# Single-residue swaps in a minibinder against a mitochondrial glycoprotein family protein

The target was a mitochondrial glycoprotein family protein from rosids.

Target sequence: MSAVFRSAHRQFQSYYSKILTRRLWERHCSPSRTTTISASLFTRPFVSSAVPKSPFDAITLRVLRNEIEYQSSYAPPHQPATMFNSFTVEDHPGMQWITLKGKFKDTEDIKIEATMFDGCESVPKFGDDCEGEEDLRLHISVLVDISKGDGSEDLEFVCSAWPDSLDVQKLYVLKRDRMLASHYMGPDFRKLSGAIQTKFREFLAERGIDKELAVFLHEYMMNKDRCELIRWFKSVESFVER

Starting binder sequence: MRLLSATPKDGLVAVILEHKGKEYEVRIPFEPESGSNDPEDWTDSDMSDFNLAIFKAERQLDRYLEANPQ

A model of the two together, with the target as the first chain:
């Protein structure tokens, strides 16, 4: 589910993220019937498209067009980055995630999959005037898959990208030809010894997967959120105009 | 690919995905802090973990399909 950054031009979305997430769950966790409708029956010549728009449609189109212009002009999105260090960025308009692909020492293939903003955390402000005031920290989920040539097993790190850190949550050993649910999931990474946790964080950092990636992803997803919002407005406009 | 349903139960989310007319079930570990599979009891962290489980299911199915071309 996409994170929505709008209204006050701030990175505030806790409320909307909760609403969107809940609607997705309600839609997909309850059975619903989908109906396929046959193509319309056309027994006569094509109807003219000269039918006037209702006053409601005309006003709605003007509001939508004004909003599209505002979003495109006031804080326009910029061209998305196509690289981060040696990783190539793969984005698809309309998707709520991106892929970065790269290699390490010609022996490892690395695939990083990162979501748009998918959560937030309120943190207290430090200082004399922080009573009742909180900063909002936005979250990105990150999956890092590392494979070595013709091996059937990959390492997968589940990470949290915050604005200033990349935190490892879980580590899995995955087989490419099996569903994840059939694997032993391993221990909670955070309950492994500190020495092991440090070595794997160094392992990731050596491959360029550290807080600089988190900073890059946050900048990228801020821009993508604006791109997708404008796309959504244009889709609604197109529907109303037809 | 299209998400059809995601059902939390027994420490898992059963995610049903559709791809080219075929349905796949992917099961992802899910242990909400609330201890409840009722979304009304979920914390913000539980909701985030649920959405992550769906994302992981989609990525795992994609990996499986790449390894098993139709």
């Amino acid at each position: 589910m996409s994170a929505v950054f709008r209204s006050a031009h701030r990175q505030f979305q806790s409320y909307y993220s909760k609403i969107l997430t809940r609607r997705l769950w309600e839609r997909h966790c309850s059975p619903s019937r989908t109906t396929t409708i046959s193509a319309s029956l056309f027994t006569r010549p094509f109807v003219s498209s000269a039918v006037p728009k209702s006053p409601f449609d005309a006003i709605t189109l003007r509001v939508l067009r004004n909003e599209i212009e505002y979003q495109s002009s006031y804080a326009p999105p910029h061209q998305p980055a196509t690289m981060f260090n040696s990783f190539t960025v793969e984005d698809h308009p309309g998707m709520q995630w991106i892929t970065l692909k790269g290699k390490f020492k010609d022996t490892e293939d690395i695939k990083i999959e990162a979501t748009m903003f998918d959560g937030c955390e309120s943190v207290p402000k430090f200082g004399d005037d922080c009573e009742g005031e909180e900063d909002l920290r936005l979250h990105i989920s990150v999956l890092v898959d590392i494979s070595k040539g013709d091996g059937s097993e990959d390492l997968e790190f589940v990470c949290s990208a915050w604005p200033d850190s990349l935190d490892v949550q879980k580590l899995y050993v995955l087989k490419r030809d099996r569903m994840l649910a059939s694997h032993y999931m391993g221990p909670d990474f955070r309950k492994l010894s500190g020495a092991i946790q440090t070595k794997f964080r160094e392992f990731l950092a050596e491959r360029g997967i550290d807080k600089e990636l988190a900073v890059f992803l946050h900048e990228y997803m801020m821009n993508k959120d604006r791109c997708e919002l404008i796309r959504w407005f244009k889709s609604v406009e197109s529907f109303v105009e037809r | 690919m299209r998400l059809l349903s995601a059902t939390p139960k027994d420490g898992l989310v059963a995610v049903i995905l559709e791809h080219k007319g075929k349905e796949y079930e992917v099961r992802i570990p899910f242990e909400p802090e609330s201890g409840s599979n009722d979304p009304e009891d979920w914390t913000d962290s539980d909701m985030s973990d649920f959405n992550l489980a769906i994302f992981k299911a989609e990525r795992q199915l994609d990996r499986y399909l790449e390894a098993n071309p139709q």

All structures and binding changes described here were predicted by computation, and none was observed experimentally.

(1) The first design carried Q60F in the binder's first helix. The starting sequence, which served as the baseline, could not be placed reliably on the target, so the partners of Gln60 were unknown. With Q60F, the design was predicted to be a poorer binder than the baseline. Its placement was also uncertain, leaving no contacts to explain the loss.

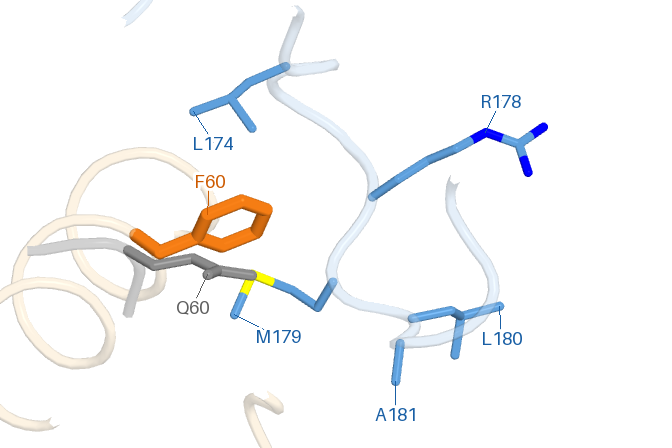
Q60F, with the old side chain in gray, the new one in orange, and target residues including Leu174, Met179 and Leu180 in blue. Dashes in these pictures mark polar contacts in a single prediction; the text counts only contacts that most of the models share.

(2) R59F exchanged the neighboring Arg59, whose contacts were also undefined, for an uncharged aromatic residue. Relative to the baseline, this design was expected to bind worse. Phe59 could not be assigned any target partners.

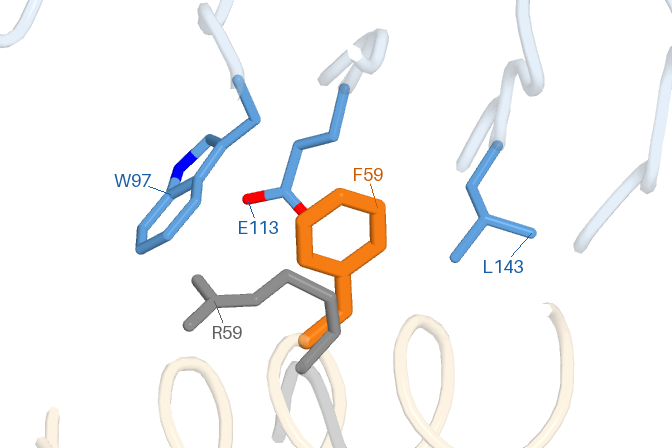
R59F with target Trp97, Glu113 and Leu143.

(3) R59Y replaced the same arginine with a ring bearing a hydroxyl group. The prediction was that binding deteriorated, and the complex remained ill defined. Both aromatic swaps removed a positive charge, a possible common cause.

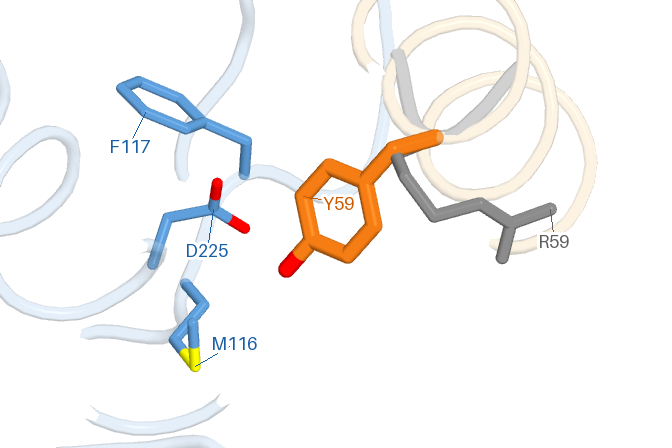
R59Y, with the previous binder superimposed on the new pose, and target Met116, Phe117 and Asp225.

(4) R63K, a turn further along the helix, kept the charge of Arg63, whose partners were unknown. Modeling suggested that the binder lost affinity for the target. Lysine offers fewer hydrogen-bond donors than arginine, but no dependable structure linked this to the result.

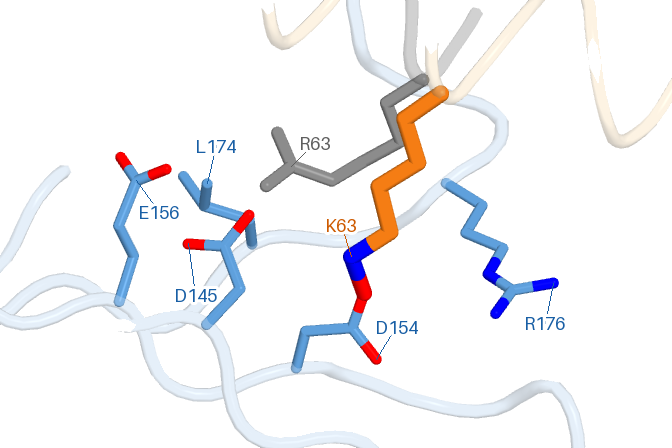
R63K with target residues including Asp145, Asp154 and Glu156.

(5) Q60D put a shorter, acidic side chain in place of Gln60, still without assigned contacts. The variant was predicted to bind worse and was dropped. No clear binding mode emerged to show why.

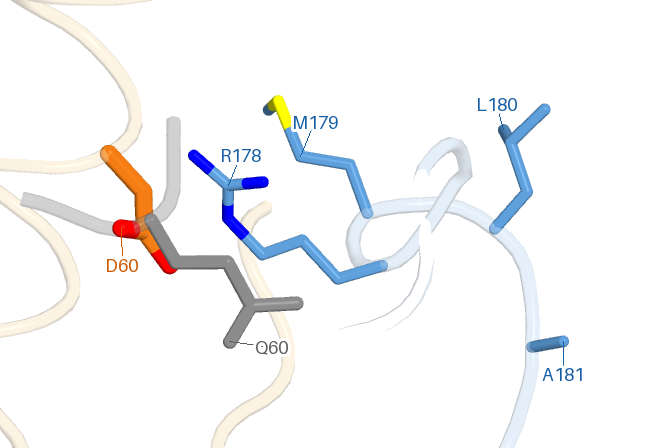
Q60D with target Arg178, Met179, Leu180 and Ala181.

(6) R63G removed the side chain of Arg63, whose role was still unresolved. In silico, the swap lowered affinity for the target, and the binder's position stayed in doubt. Glycine tends to destabilize helices, although the lysine result suggested that losing arginine itself mattered.

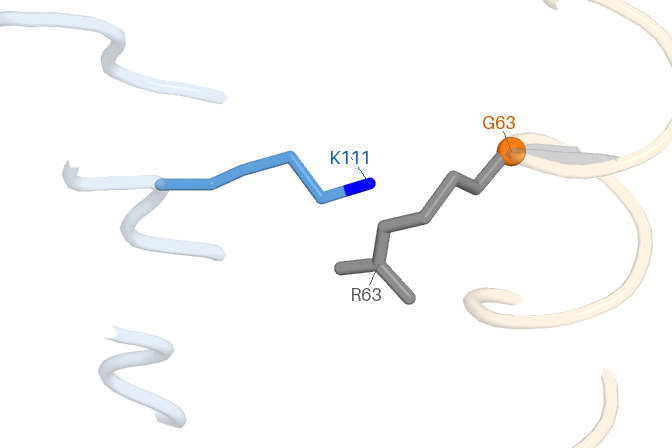
R63G, with the previous binder superimposed on the new pose, and target Lys111.

(7) R59H substituted a compact, mostly neutral imidazole for Arg59, which still had no defined partners. The design was computed to be a weaker binder than the baseline. No trustworthy contacts were available, though this swap again gave up a long, positive side chain.

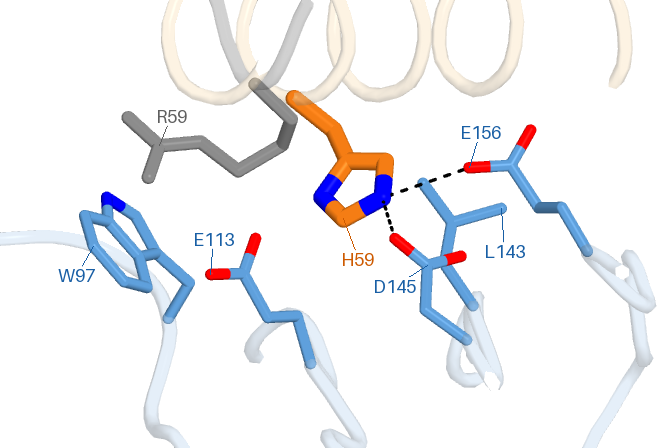
R59H with target residues including Trp97, Glu113 and Leu143.

(8) F55Y added a hydroxyl to Phe55, a residue earlier in the helix whose contacts were undetermined. Compared with the baseline, the design was predicted to bind less well. Burying an unpaired hydroxyl can be costly, but the complex was too uncertain to establish that here.

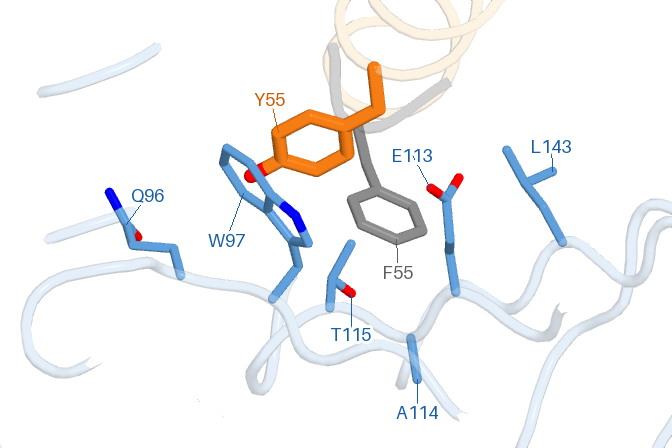
F55Y with target residues including Trp97, Thr115 and Leu143.

(9) Q60H introduced an imidazole at Gln60, which had no known partners in the baseline. Predicted binding improved, and this design became the baseline. The binder now took a well-defined position, with His60 lying against target Glu156 and hydrogen bonding to it. Histidine plausibly suited this acidic site as a donor of the appropriate shape, whereas phenylalanine could not make the bond and aspartate would be repelled.

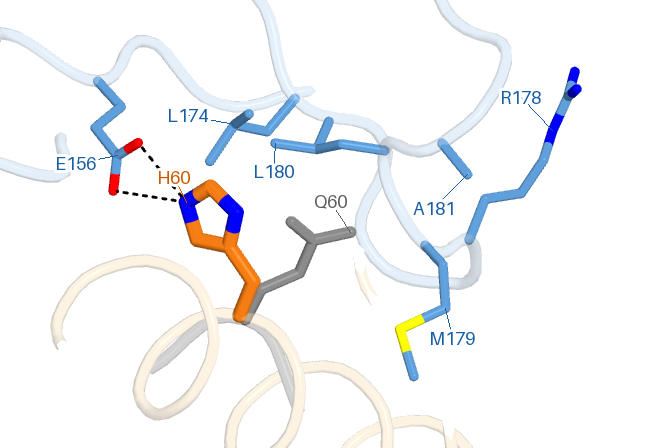
Q60H with target residues including Glu156, Leu174 and Met179.

(10) R59M was made in the His60 baseline, where Arg59 rested against target Trp97, Glu113 and Leu143 and formed a salt bridge with Glu113. Modeling indicated a loss of affinity. The binder could no longer be placed with confidence. Arginine's combination of a long aliphatic stem and a charged tip probably fitted this mixed surface, and none of the four replacements supplied both.

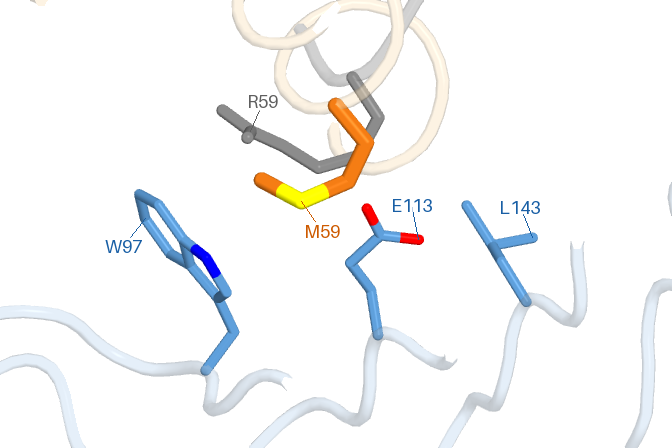
R59M with target Trp97, Glu113 and Leu143.

(11) F55I placed a branched aliphatic residue where Phe55 had contacted target Trp97, Thr115 and Leu143. The variant was discarded, as it was expected to bind far worse. Its interface was unresolved, but isoleucine presumably could not cover this largely nonpolar patch as the flat ring had.

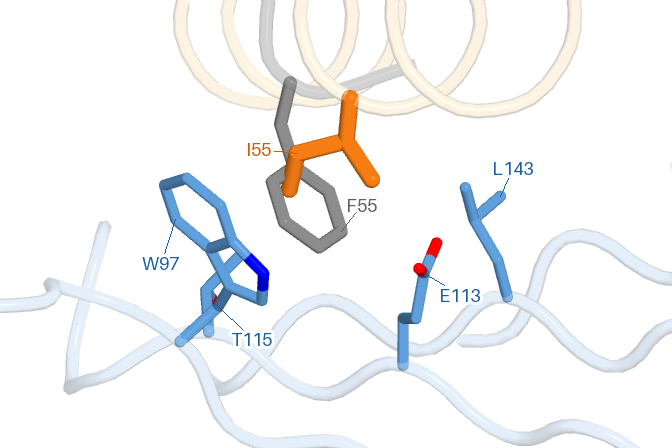
F55I with target Trp97, Glu113, Thr115 and Leu143.

(12) K56R changed helix residue Lys56, which touched target Leu143, while preserving its charge. In silico, the swap raised affinity sharply, and it joined His60 in the baseline. The binder shifted, and Arg56 kept the Leu143 contact while adding packing against target Tyr172 and a salt bridge with target Glu156. The longer reach and flat guanidinium group probably let arginine engage the ring and the carboxylate together.

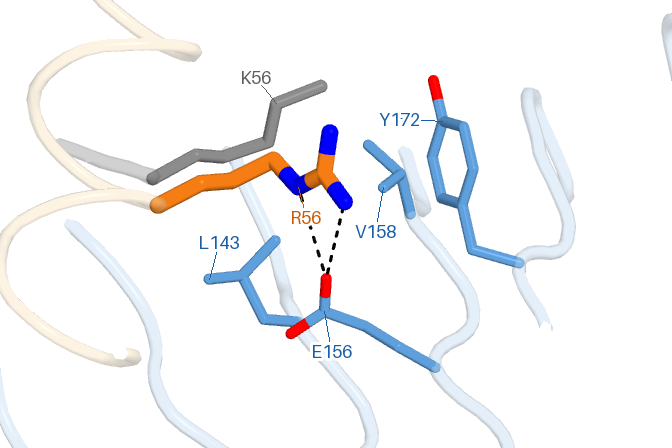
K56R with target Leu143, Glu156, Val158 and Tyr172.

(13) L12F enlarged Leu12, a residue in the binder's second strand that only grazed target Ser182. This design was predicted to be a better binder than the baseline, and Phe12 was carried forward with Arg56 and His60. Phe12 itself made equally marginal contact, but the binder moved. Arg27, in its third strand, gained backbone-to-backbone hydrogen bonds with target Leu180 and Ser182 and packed against Ser182. Binder Arg63 also no longer sat close to the like-charged target Lys111. The benefit therefore appeared indirect, although the contacts did not show how Phe12 caused the movement.

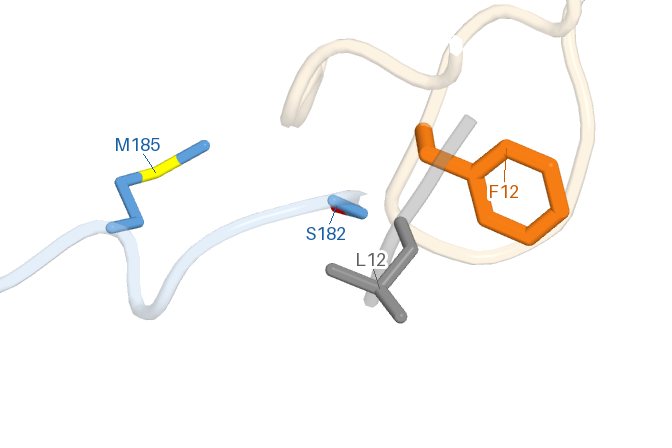
L12F with target Ser182 and Met185.

(14) R56L put a shorter, nonpolar residue in place of Arg56, which lay against target Leu143 and Tyr172 and paired with Glu156. Relative to the baseline, the design was expected to bind far worse. Leu56 retained only the Leu143 contact, and binder Arg27 lost its backbone hydrogen bond to target Ser182. Lysine had likewise reached only Leu143, suggesting that arginine's advantage came from Tyr172 and Glu156.

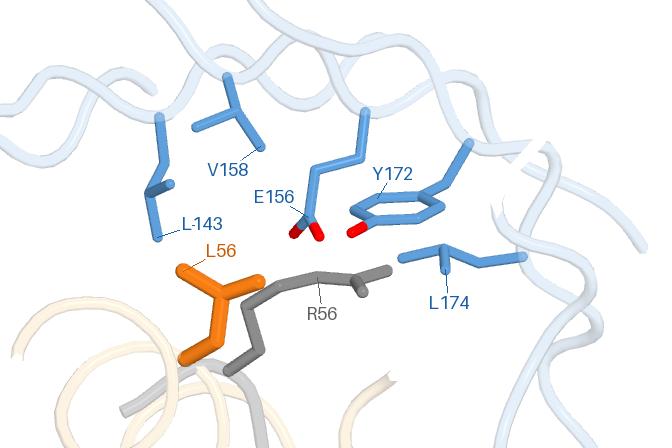
R56L with target residues including Leu143, Glu156 and Tyr172.

(15) F55L kept position 55 hydrophobic but removed the ring, which now touched target Trp97, Glu113, Thr115 and Leu143. Predicted binding deteriorated greatly. Leu55 reached only Trp97 and Glu113, and the binder was displaced, with its Arg27 losing the interactions with target Leu180 and Ser182. Binder Arg27 instead touched target Ala181, binder Asp44 formed a salt bridge with target Lys18, and binder Ser48 hydrogen bonded to target Asp118, apparently without compensating. Together with the tyrosine and isoleucine results, this suggested a site fitted to an unsubstituted phenyl ring.

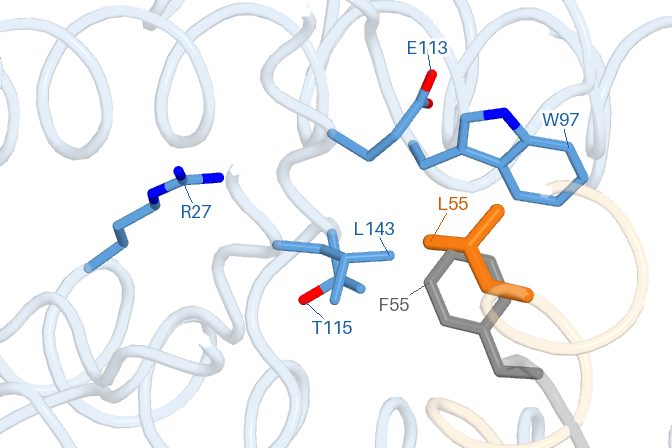
F55L with target residues including Trp97, Glu113, Thr115 and Leu143.

(16) N51R introduced a long, positive side chain at helix residue Asn51, which had no persistent contact with the target. Modeling suggested that the binder lost much of its affinity. Arg51 found no stable partner either, yet the binder shifted and its Arg27 lost the backbone bonds to target Leu180 and Ser182, along with the packing against Ser182. That loss may have accounted for the decline, but local contacts did not explain the shift.

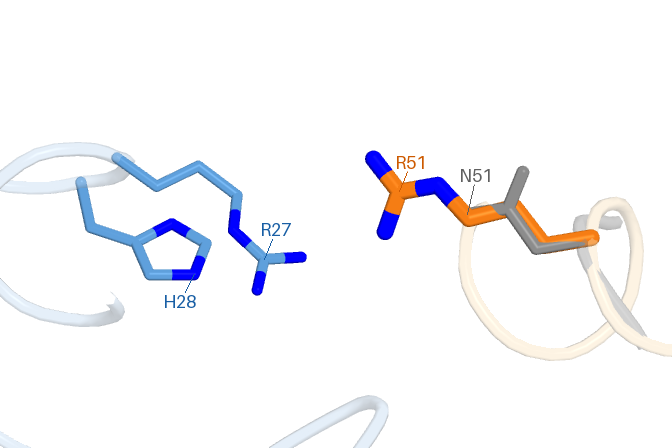
N51R with target Arg27 and His28.

The best design combined L12F, K56R and Q60H. It was predicted to bind far better than the starting sequence, through a confidently modeled interface.

Final binder sequence: MRLLSATPKDGFVAVILEHKGKEYEVRIPFEPESGSNDPEDWTDSDMSDFNLAIFRAERHLDRYLEANPQ

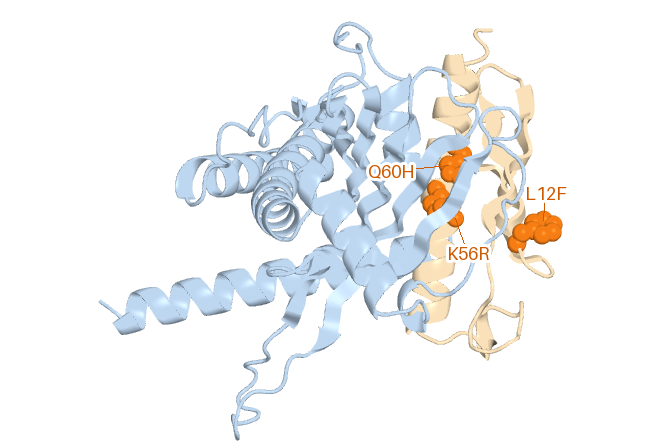
The final complex, with the target in pale blue, the binder in pale orange, and the side chains changed by L12F, K56R and Q60H as orange spheres.

Overall, the predictions favored a binder helix that met both the nonpolar and the acidic residues of the target's strands. Position 55 called for phenylalanine against target Trp97, Thr115 and Leu143, and position 59 for arginine alongside Trp97 and Glu113. Target Glu156 was best served by histidine at binder position 60 and arginine at 56, which also reached target Tyr172. Arginine was preferred at 63, where it formed salt bridges with target Asp145 and Asp154 in the final model.

The predictions also favored backbone pairing between binder Arg27 and the target loop at Leu180 and Ser182, which appeared with phenylalanine at position 12. Binder Val26 and Tyr64 packed against target Leu180, Pro29 against target Tyr172, His183 and Met185, and Leu52 against target Val158, while Glu66 paired with target Lys111, but these positions were not varied. The swaps to avoid, by prediction, were replacing the arginines at 56, 59 or 63, using an aliphatic residue or tyrosine at 55, placing aspartate or phenylalanine at 60, and introducing arginine at 51.